# Editing a nanobody against a YkgJ family cysteine cluster protein

Target, YkgJ family cysteine cluster protein: MPFKCIQCGKCCKNTEMPLTMEDIRRITALGFKVDEFAIFNGYYWQLRNINGHCYFLNPKTNKCKIYPYRPIGCKIYPIIYIENIGVSVDSECPMAYTVTEKEIEEAAPILIRIIKEIEGEDEENN

Starting nanobody, numbered sequentially along the chain: EVQLLESGGGLVQPGGSLRLSCAASGFIISDNNVSWVRQAPGKGPEWVSGIRRRGGKTYYADSVQGRFTISRDNSKNTLYLQMNSLRAEDTAVYYCARPDLDRIFVPRSGALYASRGQGTLVTVSS

Co-folded model of the target and the binder:
């Protein structure tokens, strides 16, 4: 069956989810400041955690404040990329079993493009 | 086999300077994003500074900006951290680290700083 997020909030706790430049532009266009919702972890820009959870997670409801506009990695999750294995599904998501092969195939080129963008941020035009 | 060997730590007075070195084998430092990470007694890892693989752009945590300088010597495959104006709160074991990027989209992988050496102790004390 097609994957449907139940918004359990589990993947938003102590997140390391990367942000693309397009994610950053989209979220700043909503009125948020980059230094509020993002942090550089030494390797890439990621979602900032506040008190052990993503800046955008409402800890009382487990709902994301910006769910329709969430980073592309969050939108594709639980489909993930593991180097030397390829595109995979993260079993830590309680709804991972609902992910279809078609959904994995559609996500694969998107994930590869995001990985290249994250690595390319290290190779900025100067 | 990837190995990272930190050295150059020691006891220094507040306001003093130290230069840390990290000799790498099993990978080419200039082909990787590499960082210095420190861990104070009883605390978790804290990212300190990083240098990007391509253009060598450098980044610093706010706590060390203007006092620490990261550099690399590609002919020696060695990463350096020049630490000036040292303070008591800089006391920590310092590690050089290469990211484990095989699980970037796993939100809580915890692998980001796992590839590191044994560390070198820096003690800043009167």
């Amino acid at each position: 069956m097609p994957f449907k997020c139940i918004q359990c909030g589990k993947c938003c706790k102590n997140t390391e989810m990367p942000l693309t430049m397009e994610d950053i532009r989209r979220i700043t266009a909503l009125g948020f400041k980059v230094d509020e919702f993002a942090i550089f972890n030494g390797y890439y820009w990621q979602l900032r955690n506040i008190n052990g959870h993503c800046y955008f997670l409402n800890p009382k409801t487990n709902k994301c404040k910006i769910y329709p506009y969430r980073p592309i990695g969050c939108k594709i999750y639980p489909i993930i990329y593991i180097e030397n294995i390829g595109v995979s599904v993260d079993s830590e998501c309680p709804m991972a079993y609902t992910v279809t092969e078609k959904e994995i195939e559609e996500a694969a080129p998107i994930l590869i493009r995001i990985i290249k963008e994250i690595e390319g941020e290290d190779e900025e035009n100067n | 086999e990837v190995q990272l060997l930190e050295s150059g730590g020691g006891l220094v007075q507040p306001g003093g300077s130290l230069r840390l070195s990290c000799a790498a084998s099993g990978f080419i430092i200039s082909d990787n994003n590499v960082s210095w990470v420190r861990q104070a007694p009883g605390k978790g890892p804290e990212w300190v500074s990083g240098i990007r693989r391509r253009g060598g752009k450098t980044y610093y945590a706010d706590s060390v900006q203007g006092r620490f300088t990261i550099s690399r010597d590609n002919s020696k495959n060695t990463l350096y951290l020049q630490m000036n104006s040292l303070r008591a709160e800089d006391t920590a074991v310092y590690y050089c680290a290469r990211p484990d990027l095989d699980r970037i989209f796993v939100p809580r992988s915890g692998a980001l700083y796992a590839s590191r050496g044994q560390g070198t102790l820096v003690t800043v004390s009167s």

All structures and all effects of the edits described here are computed predictions, not measurements.

Step 1. Alanine 97 to leucine enlarges a side chain at the base of the binder's CDR3. The starting design, which is the first working design, has no reliable placement on the target, so Ala97 has no contacts to report. According to the prediction, the variant binds worse. It cannot be placed either, leaving the cause unknown, and Ala97 stays.

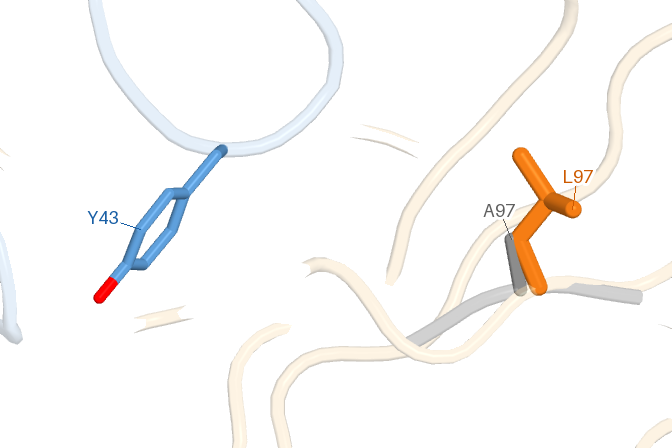
Alanine 97 to leucine with target Tyr43, showing the old side chain in gray, the new one in orange and the target in blue. The close-ups each come from a single predicted structure, whose polar contacts are dashed; a bond that most other predictions lack is treated as absent in the text.

Step 2. Arginine 53 to glycine in CDR2 comes with proline 99 to tyrosine in CDR3, where neither old residue has a known partner. Together, these binder edits are expected to lower affinity. The binding mode remains uncertain and the effects cannot be separated. Both are dropped.

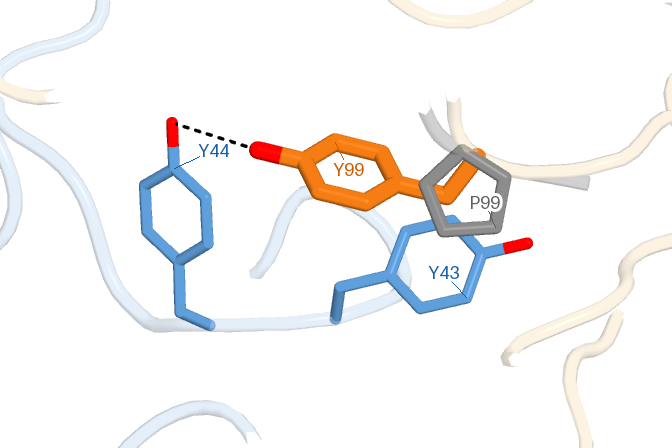
Proline 99 to tyrosine, with target Tyr43 and Tyr44.

Step 3. Leucine 101 to tyrosine puts an aromatic ring at a CDR3 position whose contacts are undefined. The resulting binder is likely on par with the working design. No dependable interface emerges, and Leu101 stays.

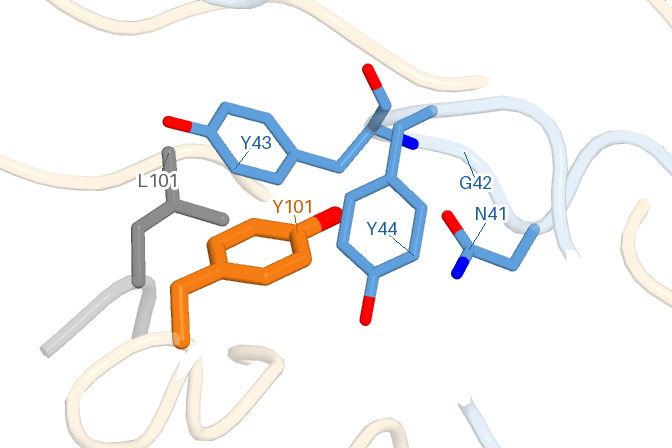
Leucine 101 to tyrosine, with target Asn41, Gly42, Tyr43 and Tyr44.

Step 4. Arginine 54 to asparagine removes a CDR2 positive charge with no established target partner. The edit is predicted to be neutral for binding. The complex is too uncertain to interpret, and Arg54 is retained.

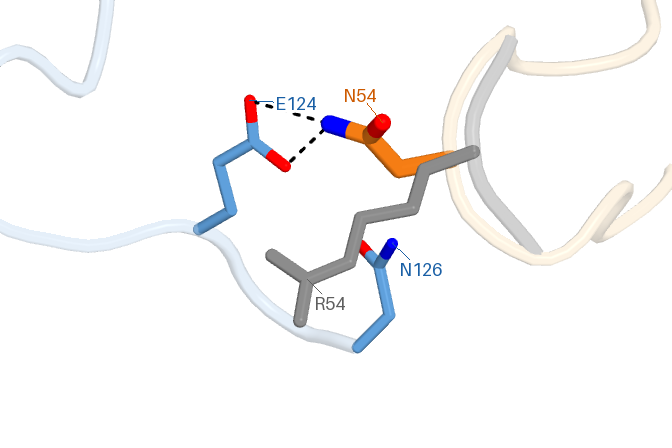
Arginine 54 to asparagine, with the old binder overlaid on the new pose and target Glu124 and Asn126 drawn.

Step 5. Aspartate 102 to lysine reverses a CDR3 charge whose surroundings are unresolved. By the prediction, this variant binds much as the working design does. The lysine has no trustworthy contacts either and is not adopted.

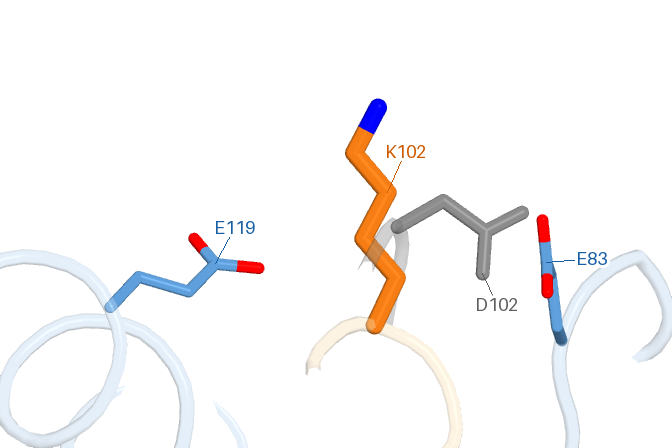
Aspartate 102 to lysine, with the old binder overlaid on the new pose and target Glu83 and Glu119 drawn.

Step 6. Tyrosine 113 to aspartate replaces a CDR3 ring of unknown contacts with a short acid. This binder edit is expected to lower affinity. With no credible model of the complex to explain the loss, Tyr113 simply stays.

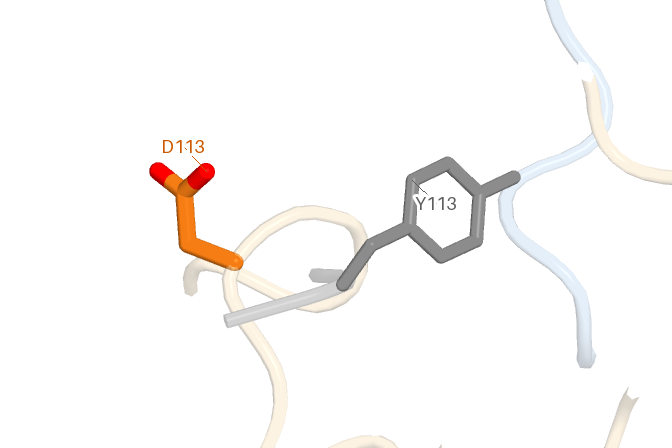
Tyrosine 113 to aspartate, with the old binder overlaid on the new pose and no target residue near enough to draw.

Step 7. Isoleucine 104 to leucine and valine 106 to serine change CDR3 residues that have no assignable contacts. The pair likely makes a better binder than the working design. The nanobody now takes a well-defined position: its Leu104 rests against target Tyr81, their backbones hydrogen bonded, and its Ser106 lies against target Ile80. Removing branches close to the backbone may help the loop align with this target strand, though neither edit can be credited alone. Both are carried forward.

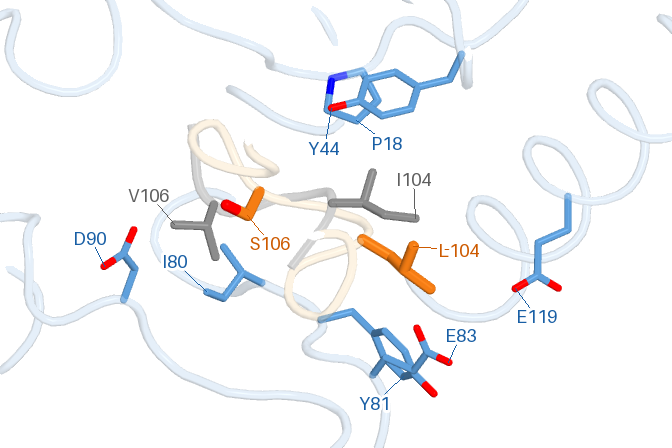
Isoleucine 104 to leucine and valine 106 to serine, with target residues including Tyr44, Ile80, Tyr81 and Asp90.

Step 8. Asparagine 33 to glycine removes a CDR1 side chain that leans on target Tyr43. The edit is predicted to be unfavorable for binding. The binder's placement becomes uncertain again, suggesting that the lost contact helps anchor it or that glycine makes the loop too flexible. Asn33 stays.

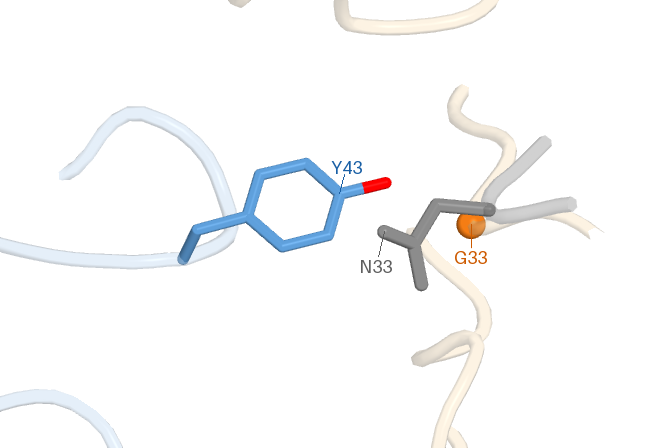
Asparagine 33 to glycine, with target Tyr43.

Step 9. Aspartate 102 to serine alters a CDR3 residue whose backbone hydrogen bonds to that of target Glu83, with their negative charges close together. According to the prediction, the serine variant binds better. The backbone bond survives, and relief of charge repulsion is a plausible contributor. The binder also shifts: its Ser35 hydrogen bonds to target Tyr43, its Phe105 trades target Gly73 and Ile118 for Met17 and Ile80, and its Leu104 loses packing against target Tyr81. The benefit may therefore extend beyond the edited site. Ser102 joins the working design.

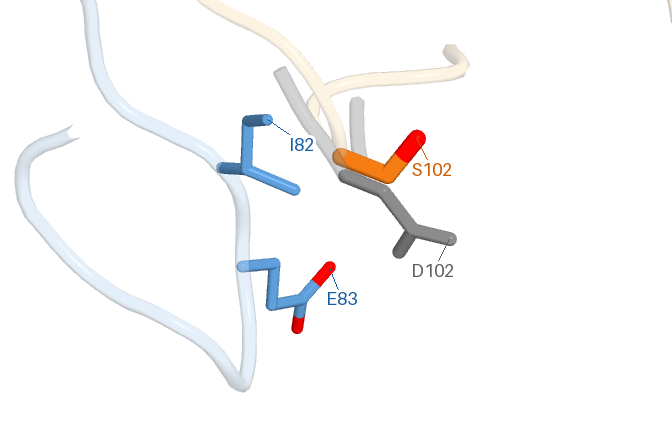
Aspartate 102 to serine, with target Ile82 and Glu83.

Step 10. Alanine 111 to glycine trims a CDR3 residue that only grazes target Glu16. This binder edit is expected to raise affinity. Glycine makes the same faint contact, so the interface does not explain the gain, although glycine's backbone freedom might ease a bend in the loop. Gly111 is kept.

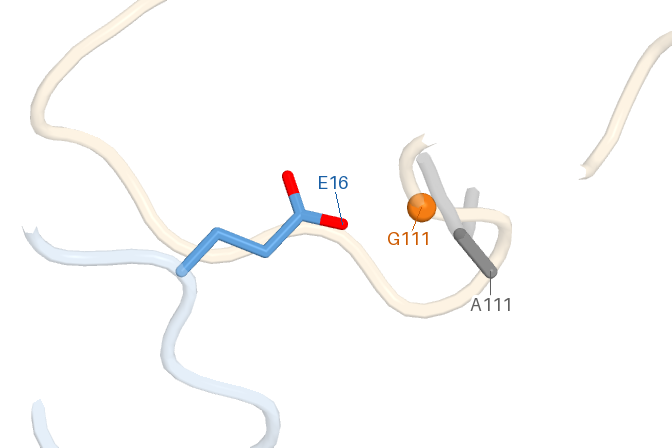
Alanine 111 to glycine, with target Glu16.

Step 11. Arginine 103 to tryptophan replaces a CDR3 residue that lies against target Ile82 and forms a salt bridge with target Asp90. The result is likely a poorer binder than the working design. Tryptophan touches target Ile80 and Ile82, while binder Tyr59 and Ser106 gain hydrogen bonds to target Glu121 and Asp90, respectively. These additions apparently cannot make up for the lost charge pair, and Arg103 stays.

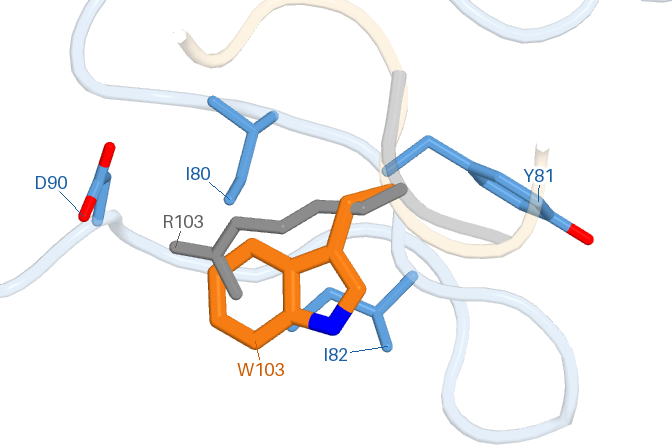
Arginine 103 to tryptophan, with target Ile80, Tyr81, Ile82 and Asp90.

Step 12. Proline 99 to tyrosine is paired with glycine 111 to threonine in CDR3. The proline sits against target Tyr43, and the glycine brushes target Glu16. The combination is predicted to be unfavorable for binding. Tyr99 contacts target Gly42 and Tyr43 and hydrogen bonds to the target backbone at Asn41 and Gly42, while Thr111 hydrogen bonds to Glu16. Elsewhere, among other changes, binder Arg53 gains a salt bridge to target Asp122, but binder Ser35 and Arg52 lose their bonds to target Tyr43 and Gly42. Proline and glycine both shape loops, so replacing them may cost more than the new bonds return, though either edit could be responsible. Neither is kept.

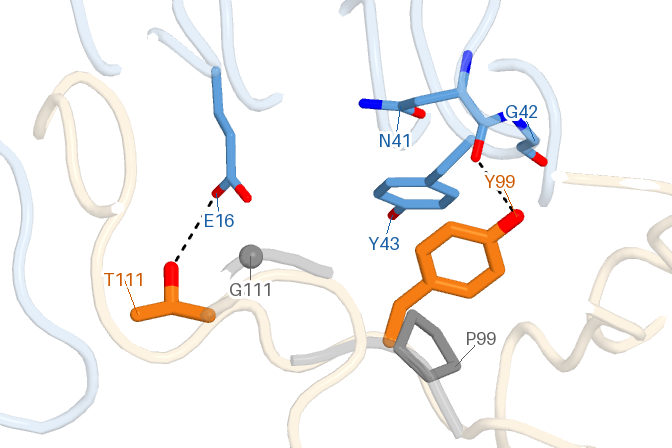
Proline 99 to tyrosine and glycine 111 to threonine, with target Glu16, Asn41, Gly42 and Tyr43.

Step 13. Leucine 112 to phenylalanine enlarges a CDR3 residue that touches target Asn41 and hydrogen bonds through its backbone to target Glu16. The prediction has this variant binding better than the working design. Phe112 preserves those contacts and reaches target Tyr43 and Tyr44, probably benefiting from ring-to-ring packing. Binder Arg108 also settles against Glu16, while binder Ser35 loses its bond to Tyr43. Phe112 is carried forward.

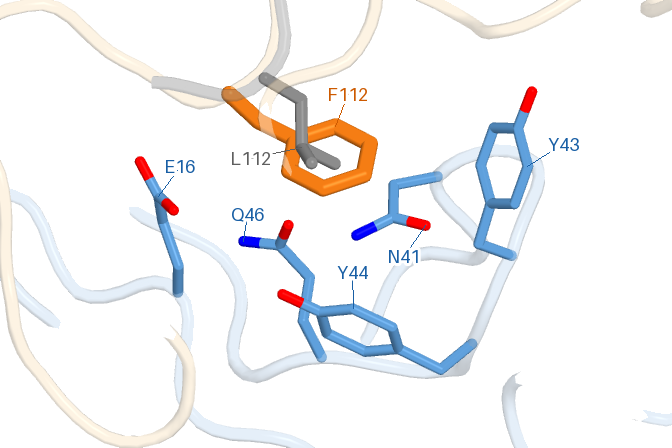
Leucine 112 to phenylalanine, with target Glu16, Asn41, Tyr43, Tyr44 and Gln46.

Step 14. Serine 102 to aspartate and serine 109 to glutamate add negative charge to CDR3. Ser102 touches target Glu83 and pairs with its backbone, while Ser109 just reaches target Asn14. These binder edits are expected to leave affinity intact. Those contacts persist, and Asp102 again brings like charges together. New packing of binder Leu101, Phe112 and Tyr113 against target Tyr44, Glu16 and Asn41, respectively, may offset the repulsion, or its cost may depend on the surrounding sequence. Both serines stay.

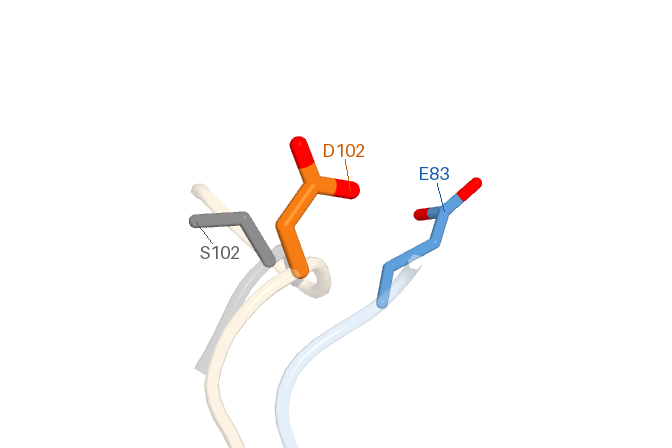
Serine 102 to aspartate, with target Glu83.

Step 15. Leucine 101 to phenylalanine changes a CDR3 side chain resting on target Tyr43. This is likely a far poorer binder than the working design. The ring still meets Tyr43, and contacts even appear elsewhere, including a hydrogen bond from binder Ser106 to target Asp90, so the contacts do not explain the drop. A ring may fit badly once the loop is seated, as the neutral tyrosine of step 3 came before any defined interface. Leu101 stays.

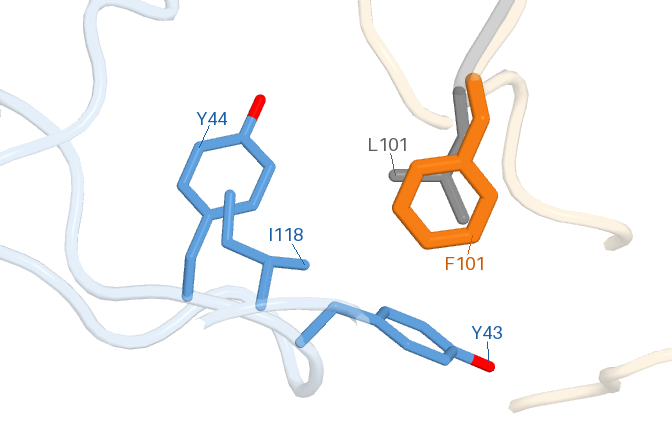
Leucine 101 to phenylalanine, with target Tyr43, Tyr44 and Ile118.

Step 16. Asparagine 33 to leucine in CDR1 accompanies phenylalanine 105 to valine in CDR3. Asn33 touches target Tyr43, and Phe105 nestles among target Met17, Pro18, Ile80, Tyr81, Leu111, Ile114 and Ile115. The pair is predicted to be strongly unfavorable for binding. Leu33 still touches Tyr43, but Val105 no longer reaches Met17, Ile80 or Tyr81, and binder Arg103 and Leu104 lose their packing against target Ile82 and Tyr44. An underfilled hydrophobic pocket is a likely cause, although Leu33 may contribute. Both edits are dropped.

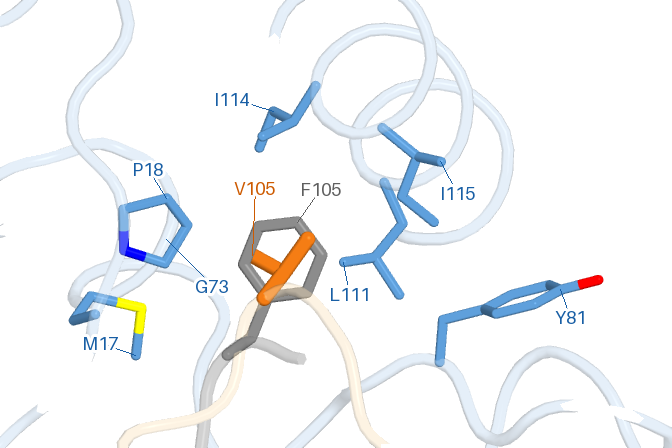
Phenylalanine 105 to valine, with target residues including Met17, Pro18, Tyr81, Leu111, Ile114 and Ile115.

Step 17. Tyrosine 113 to serine shortens a CDR3 side chain that hydrogen bonds to the backbone of target Asn41. According to the prediction, the variant binds far worse. Serine bonds to target Glu16 instead, and the binder shifts. Its Pro107 gains contacts with target Thr15 and Glu16, but its Leu104 and Phe105 lose packing against target Tyr81. The long aromatic side chain may help hold the loop in position, which would also fit the loss with aspartate in step 6. Tyr113 stays.

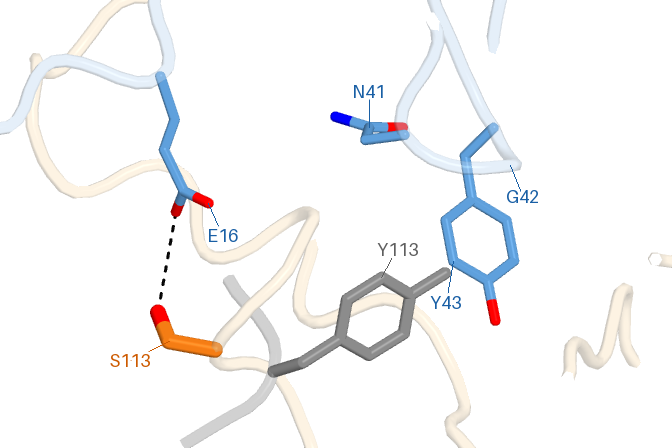
Tyrosine 113 to serine, with target Glu16, Asn41, Gly42 and Tyr43.

Step 18. Arginine 52 to asparagine changes a CDR2 residue that lies against target Tyr43 and hydrogen bonds to the backbone of target Gly42. This binder edit is expected to lower affinity sharply. Asparagine loses these contacts and only skims target Asn125, presumably being too short to stand in for arginine. New packing of binder Arg54 against target Asn126 and binder Tyr113 against target Asn41 does not appear to compensate. Arg52 stays.

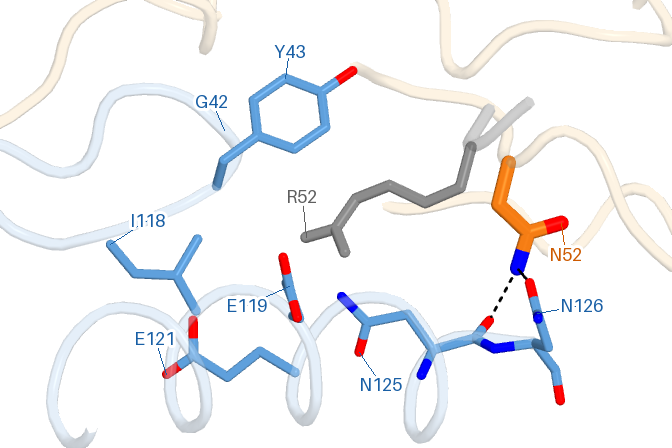
Arginine 52 to asparagine, with target residues including Gly42, Tyr43, Asn125 and Asn126.

The best design is the working design from step 13. It carries isoleucine 104 to leucine, valine 106 to serine, aspartate 102 to serine, alanine 111 to glycine and leucine 112 to phenylalanine, all in CDR3. It is predicted to bind far better than the start, through a confidently modelled interface.

Final sequence: EVQLLESGGGLVQPGGSLRLSCAASGFIISDNNVSWVRQAPGKGPEWVSGIRRRGGKTYYADSVQGRFTISRDNSKNTLYLQMNSLRAEDTAVYYCARPDLSRLFSPRSGGFYASRGQGTLVTVSS

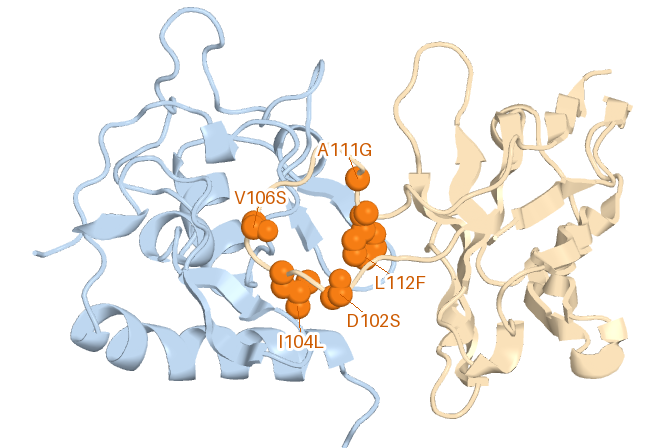
The whole final complex, with the target in pale blue, the binder in pale orange and side chains that differ from the start as orange spheres.

The predictions favor a binder whose CDR3 pairs backbone to backbone with the target, through binder Ser102, Leu104 and Arg108 against target Glu83, Tyr81 and Asn14. Alongside these bonds, they favor a large hydrophobic ring at binder position 105, filling the pocket between target Met17, Pro18, Ile80, Tyr81 and the helix bearing Leu111, Ile114 and Ile115. Binder arginines at 103 and 108 complement target Asp90 and Glu16. A small neutral residue suits binder position 102, and Leu104 and Ser106 are supported as a pair.

The other anchor is the target loop around Tyr43, whose ring is surrounded by binder Asn33, Arg52, Pro99, Leu101 and Phe112, while framework Trp47 covers target Phe40 through Gly42. Here the predictions favor a binder with leucine at 101, phenylalanine at 112 preceded by glycine, and long hydrogen bond donors, Arg52 and Tyr113, that reach the target backbone.

They argue against shortening binder residue 52 or 113, stripping the side chain from 33, putting phenylalanine at 101 or trading the charge at 103 for bulk. From paired edits, they also caution against shrinking Phe105 or replacing Pro99 with tyrosine. Against this target, additional contacts alone do not guarantee better predicted binding.